The surface this nanobody covers is a mostly helical stretch near the C-terminus of its target, a four helix bundle protein, where small and aliphatic side chains lie among polar and charged ones.

Target sequence: MSKYKYDIENRLINFSVNVILVSGNLNGSFASQHLAKQLIRSTTSAALNYGEAQSAESPRDFLHKMRLCLKELRESLVNLKIQKGAELIENFKKLDELLEENNQLIAIFVTSIRTSEQKNK

Starting nanobody: EVQLVESGGGLVKPGGSLRLSCAASGFTVSDYTMAWFRQAPGKEREFVSAIFRNGNTFYVDSVKGRFTISRDNAKNSLYLQMNSLRAEDTAVYYCAASGSVAGDIFEMEYWGQGTLVTVSS

In silico complex, binder last:
């Protein structure tokens, strides 16, 4: 059984769920709807790529899929920052919670990738 | 002046347990991301575990389920409970702190001097 299952996978799923929930309350401008669609795509793609990484057949394939997760998480962070700066999400507490979780997930993936790269030396 | 002072290292048999402590001064541990790193002889320093400002934790796979990171805000201290110790856990363990949860990596601003853990028959 994979040791990643309960910590990282659940956090990515919950992050995606929380993004969807905050996006379901948009009344909106074209910018608001456009950014929400892109945000949902990025966060769900991160979760799905991580699920595929659990089935990776080599350390190199695993790292590739982990780097895809990181790319999507960085895209979602920028999206959230844009929405914050443009005041598109009125629930400031939930938005700040999403930003904090996004930052933590990025740090986790950077660290996991770096650790795996060091083991291959 | 910021200081991190580790203690609790020592010699222990495989399967044994140790609890490392890190006393912090000059800042409040709950305002920072706190982490443990380790460096085995002849190897690069590697990440072990972190506790984020909001209390979320993260562990490298090799210690997950065996090590527990925690903090005590009243004592302004960070802990690492290490159970089921193995020879490969032998290393100098460092306490580290960063005031930023940057999206890229853990950029640890402050480091302790280290405490030696030796796991040997």
């Amino acid at each position: 059984m994979s040791k990643y299952k309960y910590d990282i996978e659940n956090r990515l799923i919950n992050f995606s769920v929380n993004v969807i929930l905050v996006s379901g309350n948009l009344n909106g401008s074209f910018a608001s709807q456009h950014l929400a669609k892109q945000l949902i795509r990025s966060t769900t793609s991160a979760a799905l790529n991580y699920g595929e990484a659990q089935s990776a057949e080599s350390p190199r394939d695993f790292l590739h899929k982990m780097r895809l997760c990181l790319k999507e998480l960085r895209e979602s962070l920028v999206n959230l920052k844009i929405q914050k700066g443009a005041e598109l999400i009125e629930n400031f507490k939930k938005l700040d919670e999403l930003l904090e979780e996004n930052n933590q997930l990025i740090a986790i993936f950077v660290t996991s990738i770096r650790t795996s790269e060091q083991k291959n030396k | 002046e910021v200081q991190l002072v580790e203690s609790g290292g020592g010699l222990v048999k495989p399967g044994g347990s140790l609890r490392l402590s890190c006393a912090a001064s000059g800042f409040t541990v709950s305002d920072y991301t706190m982490a443990w790193f380790r460096q085995a002889p002849g190897k690069e320093r590697e990440f072990v575990s972190a506790i984020f400002r909001n209390g979320n934790t993260f562990y490298v796979d090799s210690v997950k389920g065996r090590f527990t990171i925690s903090r005590d805000n009243a004592k302004n201290s960070l802990y690492l409970q290490m159970n089921s110790l193995r020879a490969e856990d032998t290393a100098v363990y460092y306490c580290a702190a960063s005031g930023s949860v940057a999206g890229d990596i853990f950029e640890m601003e402050y480091w302790g001097q280290g405490t030696l853990v030796t796991v040997s028959s």

All structures and effects on binding described here are computed predictions, not laboratory measurements. Numbering is sequential along each chain and follows no antibody scheme.

Initially, the binder's CDR2 gathers around target Gln104, with Phe52 packing against it and Asn54 and Asn56 hydrogen bonding to it, while framework Phe47 rests on target Thr111. Each mutant is made from and compared with the reference, the best design so far.

## Mutant 1: F58Y

Phe58 in CDR2 lies against target Ile108 and Thr111, and F58Y adds a hydroxyl to its ring. Predicted binding is weaker, so the starting design remains the reference. The mutant cannot be placed reliably; perhaps the hydroxyl is costly to accommodate at a largely nonpolar contact.

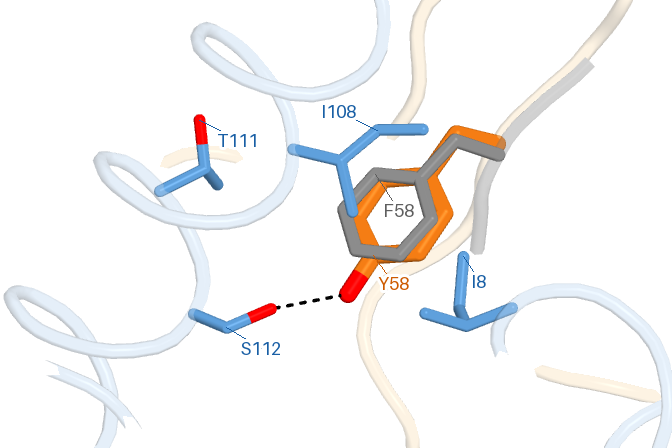
F58Y, with the old side chain in gray, the new one in orange, and target Ile8, Ile108, Thr111 and Ser112 in blue. In every panel, a dashed line is a polar contact in that particular model; the text follows the consensus of the predictions, so the two can differ.

## Mutant 2: G103E

G103E replaces a CDR3 glycine that only grazes target Asn103, Ile106 and Ala107. The modelled interface improves greatly, and this becomes the reference.

Glu103 forms a salt bridge with target Arg74 and packs against Ile106, so both its charge and its length probably help. Elsewhere, the backbone of binder Arg45 hydrogen bonds to target Gln118, and binder Ile105 replaces Phe106 against target Thr111.

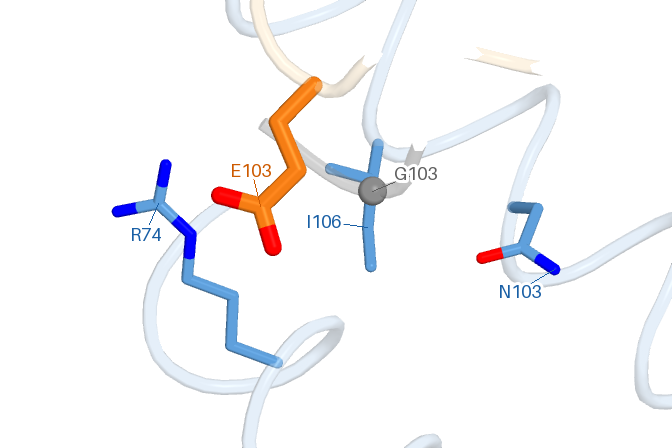
G103E beside target Arg74, Asn103 and Ile106.

## Mutant 3: V29I+V101L+E107D

Val101 in CDR3 touches target Asn103, whereas Val29 in CDR1 and Glu107 in CDR3 have no lasting partner on the target. With all three replaced, predicted binding is improved, and the set is carried forward.

Leu101 spans target Asn103, Gln104 and Ala107, while Ile29 and Asp107 remain unengaged. The longer leucine is a plausible cause, though its effect is not isolated.

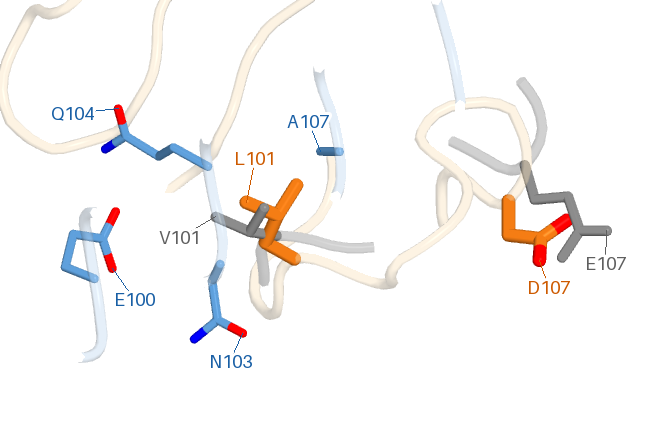
V101L and E107D with target Glu100, Asn103, Gln104 and Ala107.

## Mutant 4: R53K+E103K+D104E

Arg53 in CDR2 pairs with target Glu100, and Glu103 in CDR3 with target Arg74. Binder Asp104, which initially paired with Arg74, now bridges to target Arg114 and leans on Val110. The substitutions make the modelled interaction much weaker and are discarded.

Glu104 preserves the aspartate's contacts, but neither lysine holds on to the target. Losing their positions' salt bridges is the likely cost, and Arg74 may also repel Lys103.

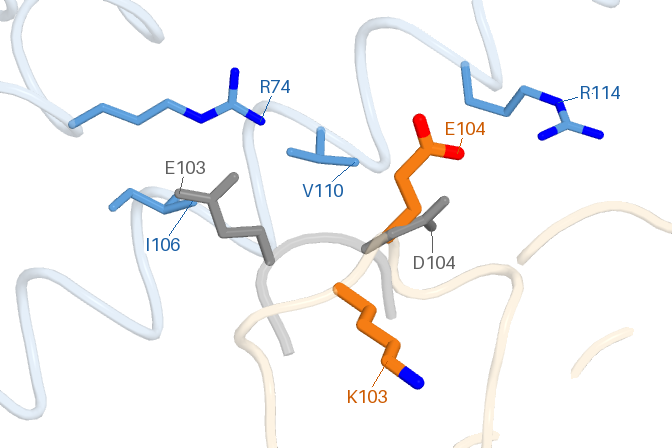
E103K and D104E near target Arg74, Ile106, Val110 and Arg114.

## Mutant 5: N56V+F58V+I105V

Valine replaces CDR2 Asn56, which hydrogen bonds to target Gln104, along with Phe58, on target Ile108 and Thr111, and CDR3 Ile105, also on Thr111. Predicted binding is sharply reduced, and the reference stands.

No dependable arrangement emerges. Valine lacks the amide of asparagine and the reach of the other two residues, so any of these losses could contribute.

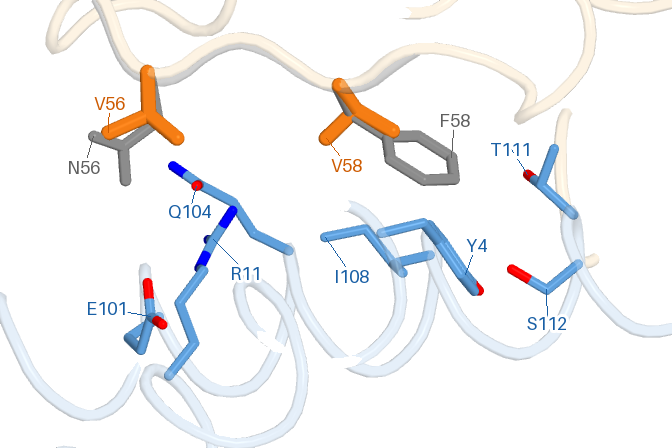
F58V and N56V laid onto the reference pose, with target residues including Arg11, Gln104, Ile108 and Thr111.

## Mutant 6: F52L+T57Y+D104V

In CDR2, Phe52 covers target Gln104 and Ile108, and Thr57 brushes target Arg11; in CDR3, Asp104 meets target Val110 and Arg114. The modelled interface deteriorates severely with this combination, which is dropped.

The binder's position becomes uncertain. Removing an aromatic ring and a paired charge could each do harm, but neither can be separated here from adding tyrosine.

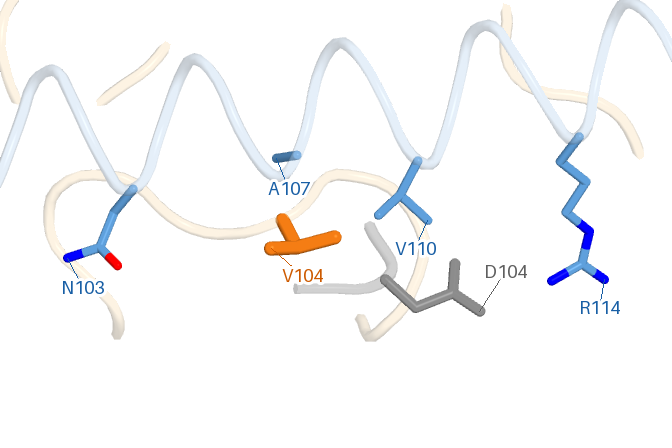
D104V laid onto the reference pose, beside target Asn103, Ala107, Val110 and Arg114.

## Mutant 7: A102L

A102L enlarges a CDR3 residue in marginal contact with target Ala107. Predicted binding is essentially unchanged, and alanine is retained.

The binder shifts, and Leu102 makes a backbone hydrogen bond with target Asn103. New packing appears, including binder Leu101 on target Leu77, but Leu101 leaves Gln104, and framework Glu44 and Arg45 lose their hydrogen bonds to target Gln118. Gains and losses seem to cancel.

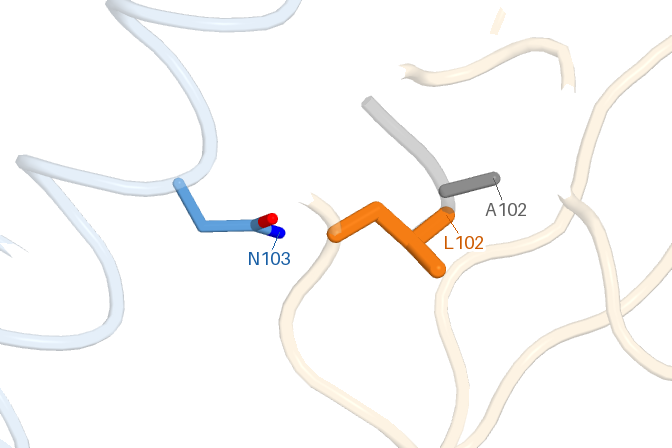
A102L next to target Asn103.

## Mutant 8: T57E

T57E puts an acid in CDR2 where threonine scarcely reaches target Arg11. The modelled interaction stays about as strong, and the reference is kept. Glu57 does form a salt bridge with target Lys5, but such a peripheral pair may only just repay the cost of displacing water.

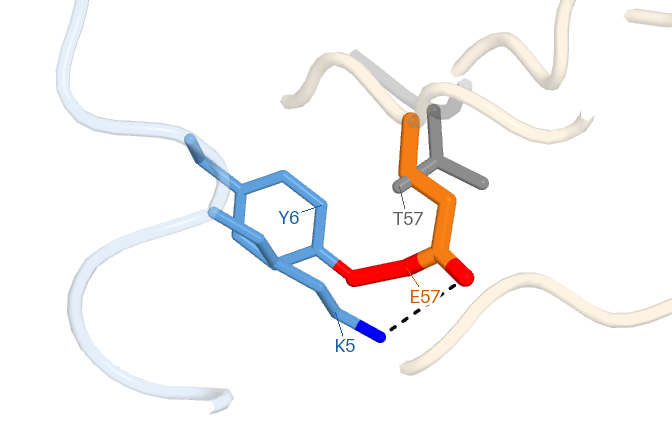
T57E with target Lys5 and Tyr6.

## Mutant 9: D104F

D104F exchanges the CDR3 aspartate on target Val110 and Arg114 for an aromatic residue. Predicted binding is far weaker, so aspartate stays.

Phe104 finds no stable partner. Binder Glu103 also loses target Arg74, and Leu101 loses target Gln104 and Ala107, which new packing by binder Ile105 and Phe106 apparently cannot offset. An acid here may help position the whole loop.

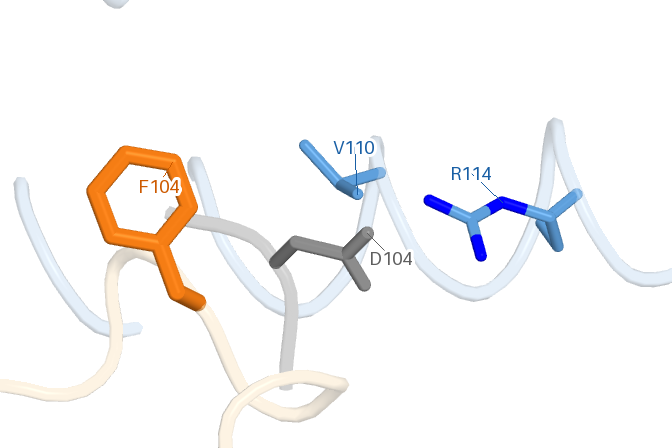
D104F alongside target Val110 and Arg114.

## Mutant 10: F52L

F52L, now alone, replaces the CDR2 ring over target Gln104 and Ile108. The modelled interaction gets much weaker, and the substitution is rejected.

With no trustworthy placement, the reason is tentative: leucine probably cannot match the ring's broad, flat surface. This substitution could by itself account for the outcome of mutant 6.

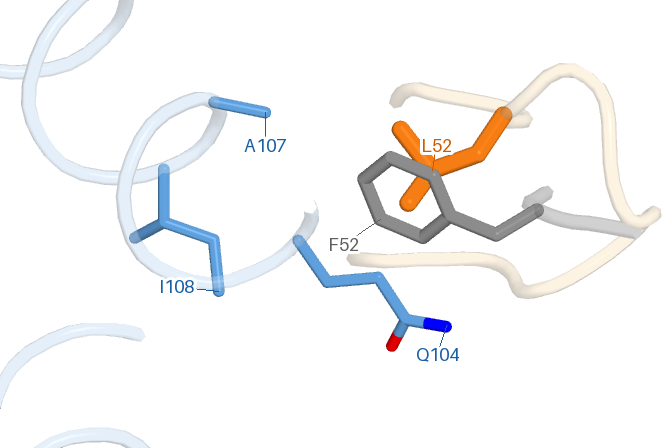
F52L with target Gln104, Ala107 and Ile108.

## Mutant 11: R53H+L101V+E103D

Three side chains are shortened: CDR2 Arg53, paired with target Glu100; CDR3 Leu101, on target Asn103, Gln104 and Ala107; and Glu103, on target Arg74 and Ile106. Predicted binding is greatly reduced, and none is kept.

The complex is too uncertain to read contacts from. Histidine is mostly uncharged, and valine and aspartate may fall short of their partners, but the individual effects are unresolved.

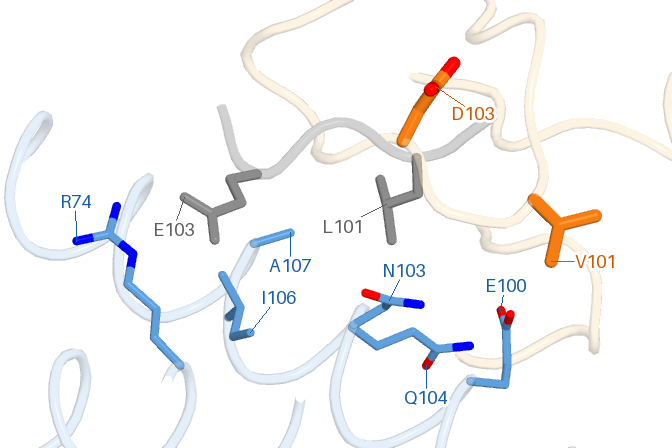
E103D and L101V laid onto the reference pose, with target residues including Arg74, Asn103, Gln104 and Ile106.

## Mutant 12: E103K+D104E+F106Y

These substitutions all fall in CDR3, where Glu103 pairs with target Arg74, Asp104 pairs with target Arg114, and Phe106 lies against that same Arg114. The modelled interface deteriorates, leaving the reference in place.

Lys103 only skims target Asn103, Glu104 takes over Arg74, and Tyr106 touches Thr111 and Arg114. The binder shifts and loses its framework hydrogen bonds to target Gln118. Keeping an acid on Arg74, or retaining binder Arg53, may explain why the loss is smaller than in mutant 4.

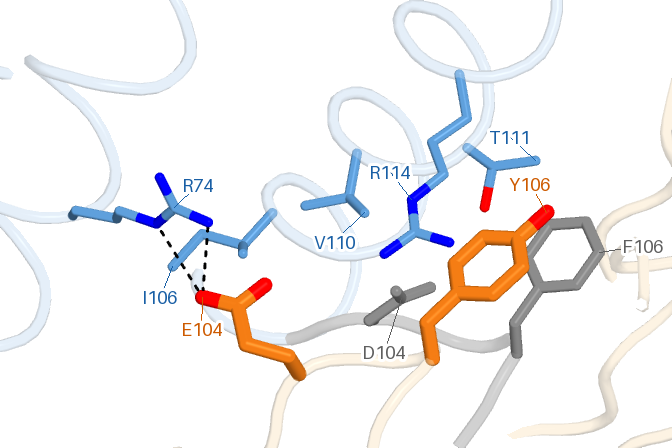
D104E and F106Y among target Arg74, Ile106, Val110, Thr111 and Arg114.

## Mutant 13: I105L

I105L moves the branch point of the CDR3 side chain resting on target Thr111. Predicted binding is stronger, making this the new reference.

Leu105 packs against both target Ala107 and Thr111 and adds a backbone hydrogen bond with Thr111. Branching farther from the main chain probably lets the loop settle closer to the helix.

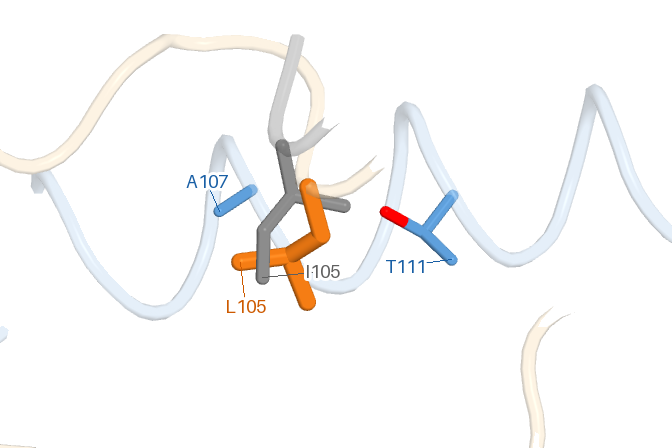
I105L beside target Ala107 and Thr111.

## Mutant 14: F106L

F106L replaces the CDR3 ring lying on target Arg114. Predicted binding is reduced, and phenylalanine stays.

Leu106 touches target Thr111 as well as Arg114, but binder Phe58 loses Thr111, and framework Glu44 and Arg45 lose their links to target Lys121 and Gln118, respectively. The cost seems to be spread across the interface.

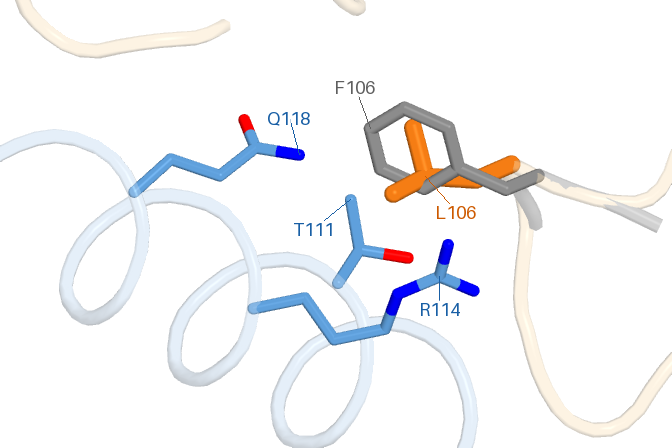
F106L with target Thr111, Arg114 and Gln118.

## Mutant 15: F58Y+L101V+F106N

This mutant alters CDR2 Phe58, on target Ile108 and Thr111; CDR3 Leu101, on target Asn103, Gln104 and Ala107; and Phe106, on target Arg114. The modelled interaction gets weaker, and the set is not adopted.

Tyr58 packs against target Ile8 and Ile108 and hydrogen bonds to Ser112, so tyrosine can fit here. Val101 reaches only Asn103, while Asn106 still touches Arg114, which gains a salt bridge from binder Asp107. The framework links to target Lys121 and from Arg45 to Gln118 disappear, as does Glu103's packing on target Ile106. These losses probably outweigh the gains.

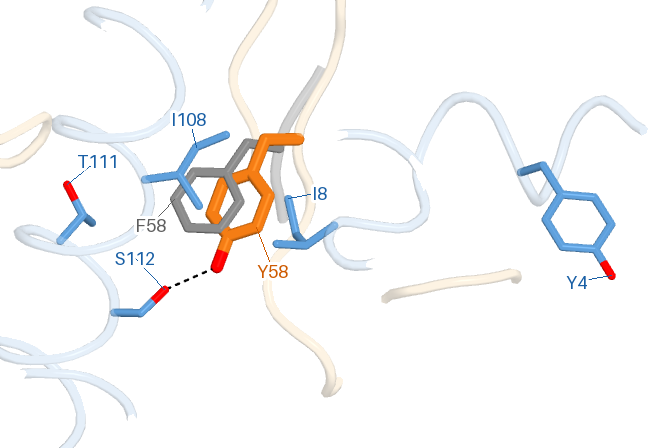
F58Y with target Tyr4, Ile8, Ile108, Thr111 and Ser112.

## The resulting design

The best design is mutant 13, carrying V29I+V101L+G103E+I105L+E107D. Its interface is confidently modelled, and its predicted binding is far stronger than that of the start.

Final nanobody: EVQLVESGGGLVKPGGSLRLSCAASGFTISDYTMAWFRQAPGKEREFVSAIFRNGNTFYVDSVKGRFTISRDNAKNSLYLQMNSLRAEDTAVYYCAASGSLAEDLFDMEYWGQGTLVTVSS

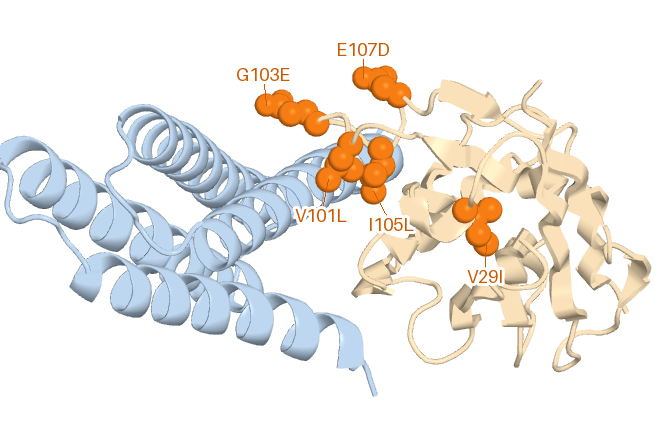
The whole final complex, with the target pale blue, the binder pale orange, and side chains that differ from the start as orange spheres.

## What this target wants

The predictions favor hydrophobic packing along target Ala107, Ile108 and Thr111, flanked by matched charges. In CDR3, that means glutamate at 103 for target Arg74, aspartate at 104 and phenylalanine at 106 for target Arg114, and leucine at 105. Leucine also looks preferable at 101, though it was tested only in combinations.

In CDR2, the models favor phenylalanine at 52 and 58. With less direct evidence, they support keeping Arg53 opposite target Glu100, the asparagines around target Gln104, and the framework contacts near the target's C-terminus.

They argue against trading the interface phenylalanines for smaller side chains, placing a positive charge at binder position 103, or putting a bulky hydrophobe at 104. Extra contacts from binder positions 57 and 102 bring no clear predicted benefit.